The target is the ribosome assembly factor Mrt4, with the sequence: MPRSKRSKLVTLAQTEKKGRENKERIFDEVRQALDTYRYVWVLRLEDVRTPVLQEIRSAWAGSKLIMGRRKVLEKALGGTRETEYKENVSGLVKQCEGMCGLLFTDETPETVTAYFREYRKADYSRAKSRAPLRVEIPAGVVYSRGGQVPAEDDVPMVHSLEPTLRNKFKMPTRIQNGKITLEQPYLVCEAGETLDVRQALILKQFGVAAAEFRVKLAAYYDGEAAAVEEVRINME

The starting design is a 70-residue minibinder with three helices: GEEDEELSGLLQSPEFRRELKAIARQDAEEELEEEAAAGASEEAREEARRARLRRWRDRIRELVEAFRAQ

The site centers on two helical stretches of the target, around E55 to W60 and P109 to E118. Binder L11, F16, L20 and I60 gather around target A114, while binder W56, R57 and I60 meet target Y115. Acidic side chains border this nonpolar patch: target E107 pairs with binder R57 and R61, target E110 with binder R68, and target E118 with binder K21. Nothing here has been measured at the bench; structures and effects alike are computed predictions.

The first step changes R to S at position 61 of the binder. There is reason to expect that this makes binding much weaker. The arginine lies against target E107 and forms a salt bridge with it, whereas the serine variant cannot be placed reliably on the target. Serine is short and uncharged, so losing that bridge is the likely cause. The starting sequence remains the working design.

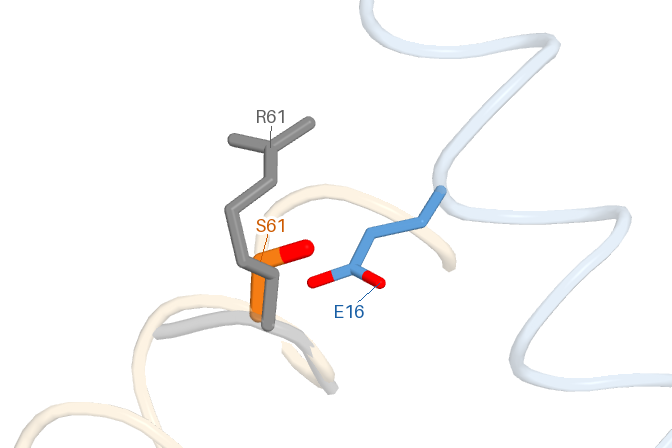
R to S at position 61, with the old binder overlaid on the new pose, the old side chain in gray, the new one in orange and target E16 in blue. Here and below, any dashes link polar atoms that lie close in one sampled model; some don't hold up in repeat predictions, and the text doesn't count them.

Next comes W to V at position 56. If tested, this substitution should come out far behind the working design. The tryptophan rests against target Y115, E118 and Y119; with valine, no dependable binding arrangement emerges. A small, branched side chain probably cannot cover the same surface, and valine also suits helices less well. Tryptophan stays.

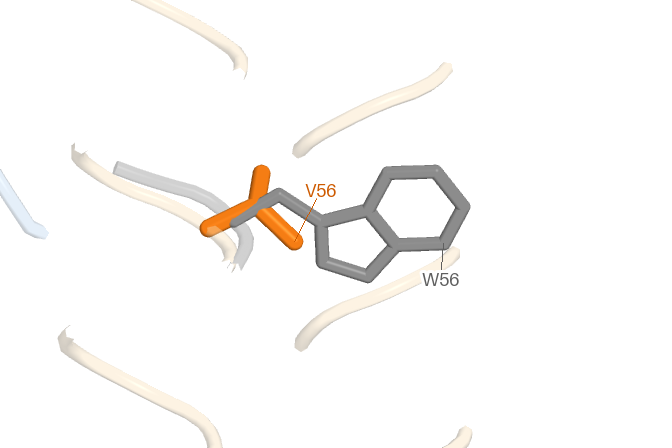
W to V at position 56, with the old binder overlaid on the new pose.

The third step combines D to R at position 4 with W to Y at position 56. Predicted binding surpasses that of the working design. Position 4 has no consistent target partner before or after. The tyrosine keeps the contact with target Y115 but gives up E118 and Y119, and binder R50 leaves target S58. A smaller aromatic ring apparently suffices, although neither substitution can be credited alone. Both enter the working design.

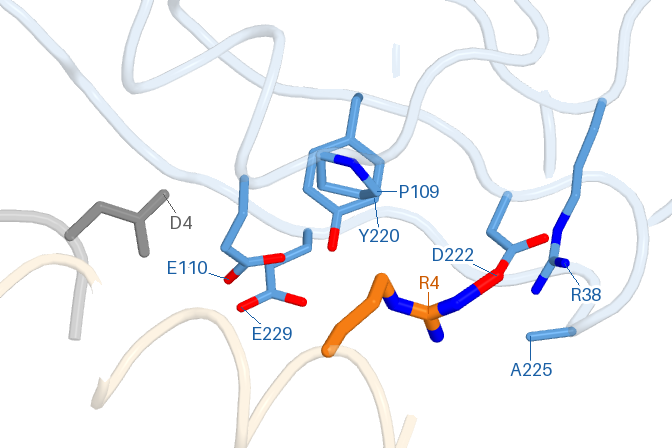
D to R at position 4 in overlay, with target residues including R38, E110, D222 and E229.

Now take L to N at position 7 together with R to S at position 49. For this variant, computed binding strength persists. Binder position 7 loses its packing against target E110, and the salt bridge from position 49 to target E55 dwindles to a glancing contact. Binder R57 also loses its bridge to target E107. New contacts may compensate, including a bridge from binder E3 to target R117. Neither substitution is kept.

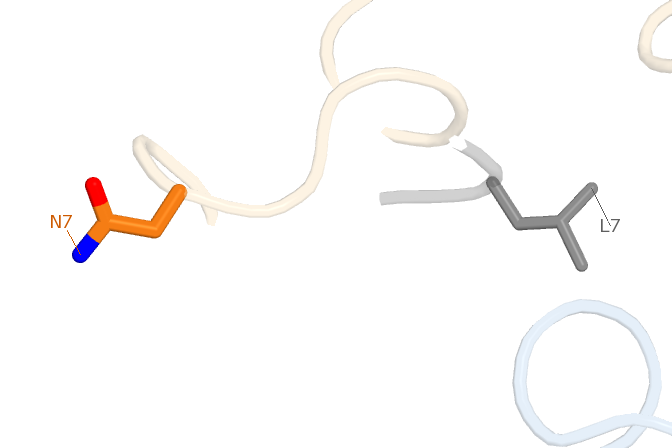
L to N at position 7, with the two binders superimposed.

The fifth step is R to Q at position 4. We can expect binding that is neither stronger nor weaker. Neither side chain holds a steady target contact, though binder E2 and E5 now reach target R232 and V231, respectively. The positive charge thus seems dispensable, leaving open whether the earlier gain comes from removing the aspartate or introducing the tyrosine. The working design retains arginine.

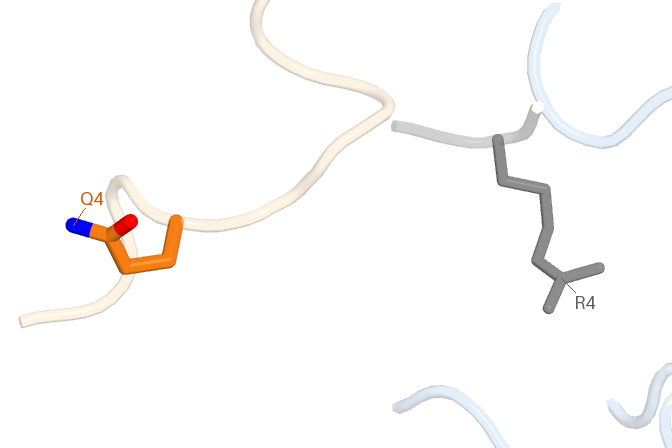
R to Q at position 4, with the old binder laid over the new pose.

Consider R to L at position 17, in the second helix. In a test, it should come out level with the working design. This arginine sits near the like-charged target R117 in the starting complex, but by now has no regular partner, and leucine finds none either. There seems to be little repulsion left to relieve, and the substitution is dropped.

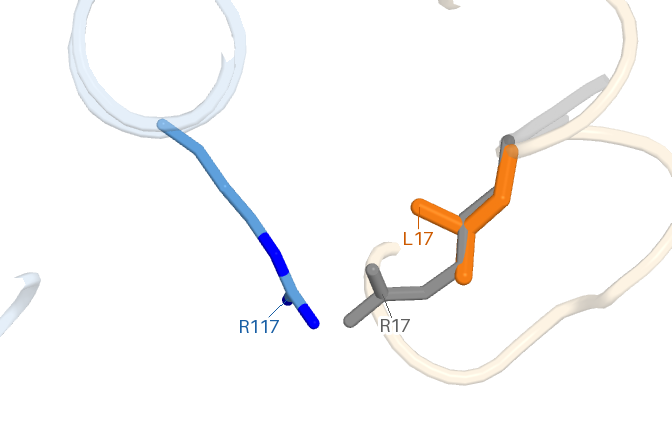
R to L at position 17, beside target R117.

The seventh step pairs R to Q at position 4 with S to E at position 8. Modelled binding resembles that of the working design. Neither original residue engages the target consistently. The glutamine now hydrogen-bonds to the backbone of target E230, and the glutamate grazes target R117. Such peripheral polar contacts may gain little over contact with water. The pair is set aside.

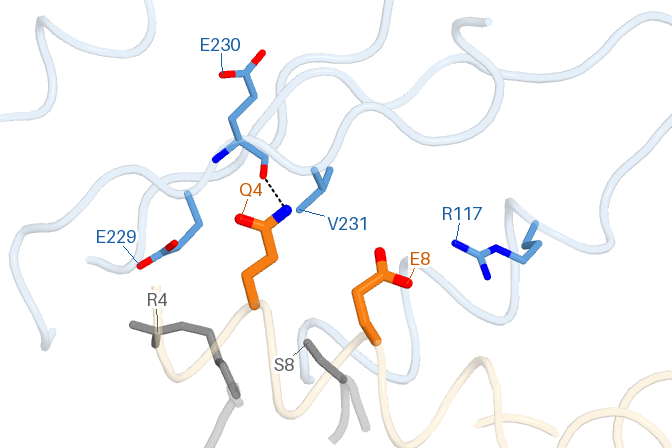
R to Q at position 4 and S to E at position 8 in overlay, with target R117, E229, E230 and V231.

S to Q at position 8 follows, on its own. Here the predicted strength of binding shrinks. Where serine has no lasting contact, glutamine brushes target V231, and binder G1, L7 and R49 gain contacts elsewhere. These changes do not explain the decline. Serine stays.

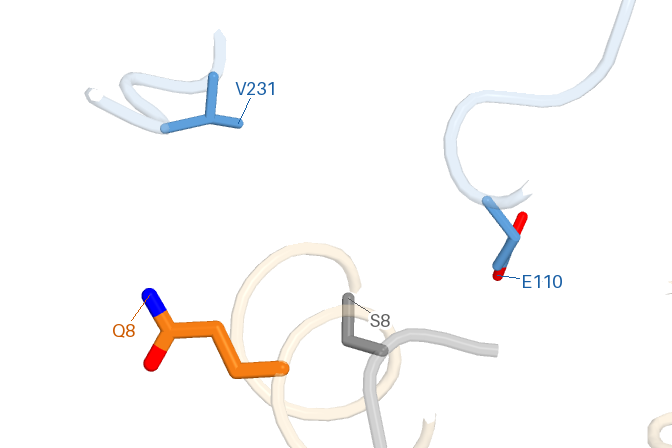
S to Q at position 8, with target E110 and V231.

The ninth step makes two substitutions, S to K at position 8 and R to Y at position 57. There is reason to expect far weaker binding. Binder R57 lies against target W60 and Y115 while pairing with target E107, and the variant has no trustworthy placement. Tyrosine could supply packing but not the charge, which makes it a plausible culprit, though the lysine may contribute. Neither is carried forward.

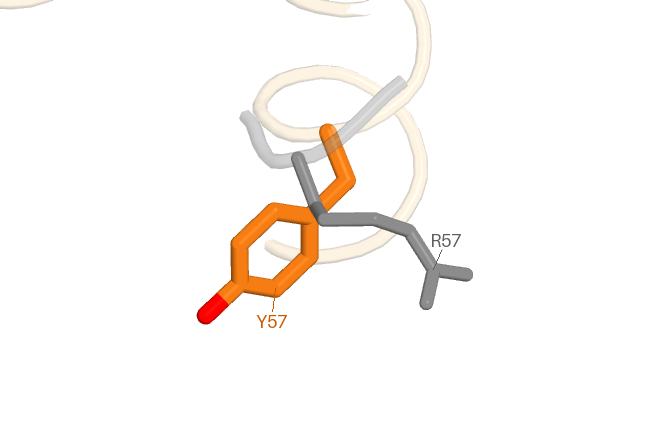
R to Y at position 57, with the two binders superimposed.

Turn to L to S at position 53. If tested, it should come out ahead of the working design. Leucine contacts target E55 and A59, whereas serine sits against target S58 and A59. Binder R50 regains target S58, and binder R52 forms a salt bridge with target E55, despite also approaching the positive target K121. Removing bulk may let this end of the third helix settle more favorably. Serine joins the working design.

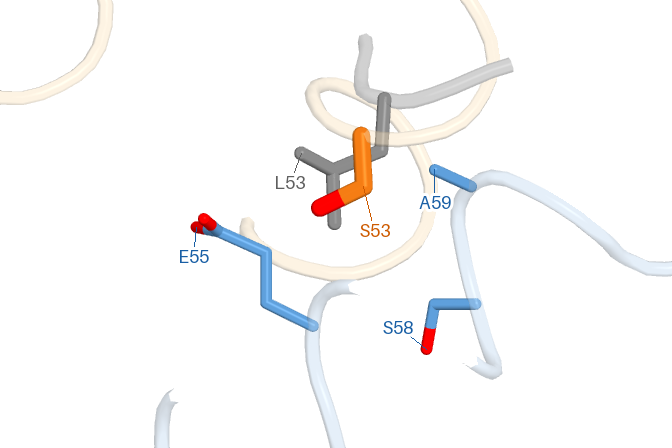
L to S at position 53, with target E55, S58 and A59.

The eleventh step is A to T at position 24. Computed binding probably trails that of the working design. Alanine only skims target E118; threonine meets target R145 as the binder shifts. Binder L10 loses target E110, binder I60 loses target A114, and binder R57 loses its hydrogen bond to the backbone of target A59. Those central losses may outweigh the new contact. Alanine is retained.

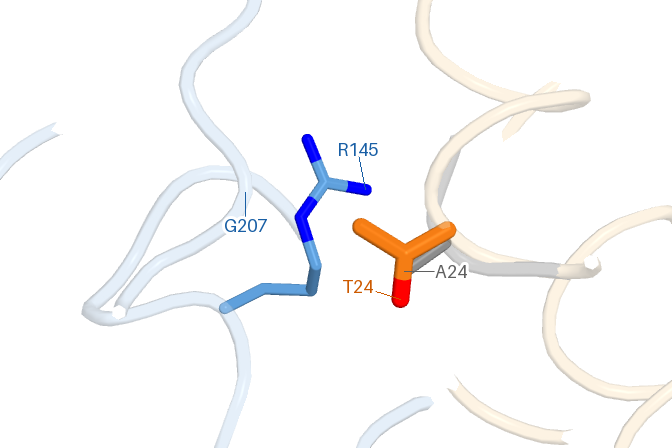
A to T at position 24 in overlay, with target R145 and G207.

Next is E to Y at position 3. For this variant, expected binding strength holds steady. The glutamate makes only faint contact with target E229. Tyrosine nestles against target P109 and Y220 and hydrogen-bonds to both the backbone and side chain of target E110. Binder L7 loses target P109, however, so the ring may partly replace existing packing. It is not adopted.

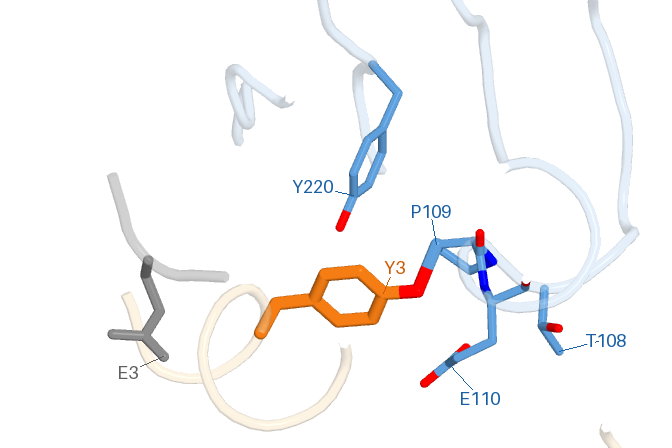
E to Y at position 3 in overlay, with target T108, P109, E110 and Y220.

The thirteenth step changes R to Q at position 54. We can expect this to make binding slightly stronger. Both side chains only lightly touch target S58, A59 and A61, and the contact gained is a distant backbone hydrogen bond from binder G1 to target E229. Local contacts offer no clear explanation. Glutamine enters the working design.

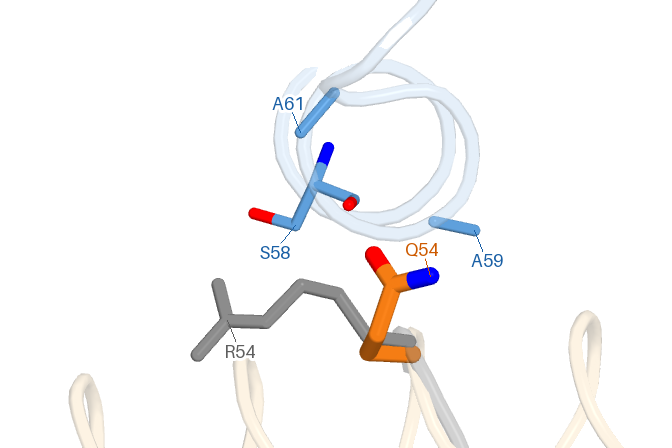
R to Q at position 54, with target S58, A59 and A61.

A to T at position 24 is then tried in this updated background. It should come out level with the working design if tested. This time threonine, like alanine, just grazes target E118. Binder I60 gains target T111, while binder G1 loses its bond to target E229. The earlier shift therefore seems not to be inevitable with threonine, but neither attempt shows a benefit. Alanine stays.

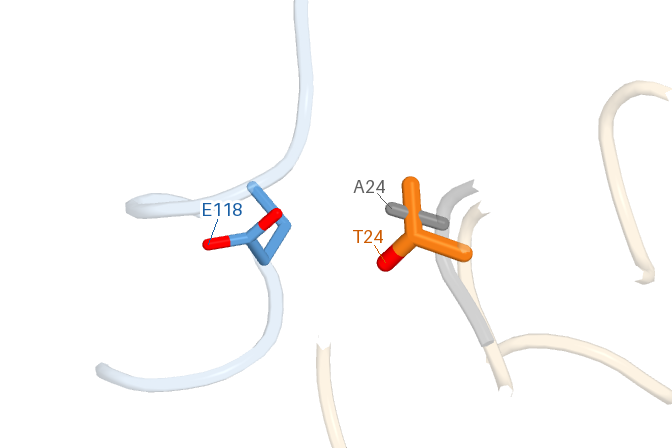
A to T at position 24, beside target E118.

The best design overall carries D to R at position 4, L to S at position 53, R to Q at position 54 and W to Y at position 56: GEEREELSGLLQSPEFRRELKAIARQDAEEELEEEAAAGASEEAREEARRARSQRYRDRIRELVEAFRAQ

It is predicted to bind far better than the starting design, with moderate confidence in the modelled interface.

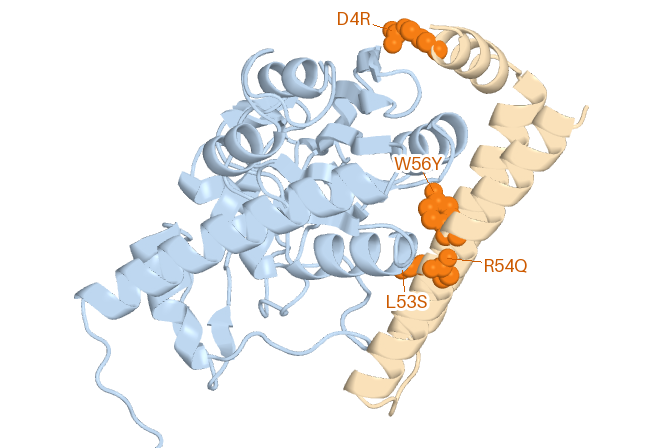
The final complex, with the target in pale blue, the binder in pale orange and side chains that differ from the start as orange spheres.

What does this target want from a binder? The predictions favor nonpolar side chains at binder positions 11, 16, 20 and 60 around target A114, although these are never varied, and an aromatic ring at position 56 against target Y115. They favor arginines at binder positions 57 and 61 facing target E107, with binder K21 and R68 meeting the other bordering acids. Near target S58 and A59, they prefer a small serine at binder position 53 and, slightly, glutamine at 54.

They argue against shrinking binder position 56 to valine or removing the charges that face target E107, though the evidence at position 57 comes from a double substitution. Glutamine at binder position 8 is also disfavored, and threonine at 24 offers nothing. Extra contacts near the binder's amino terminus do not by themselves assure stronger predicted binding.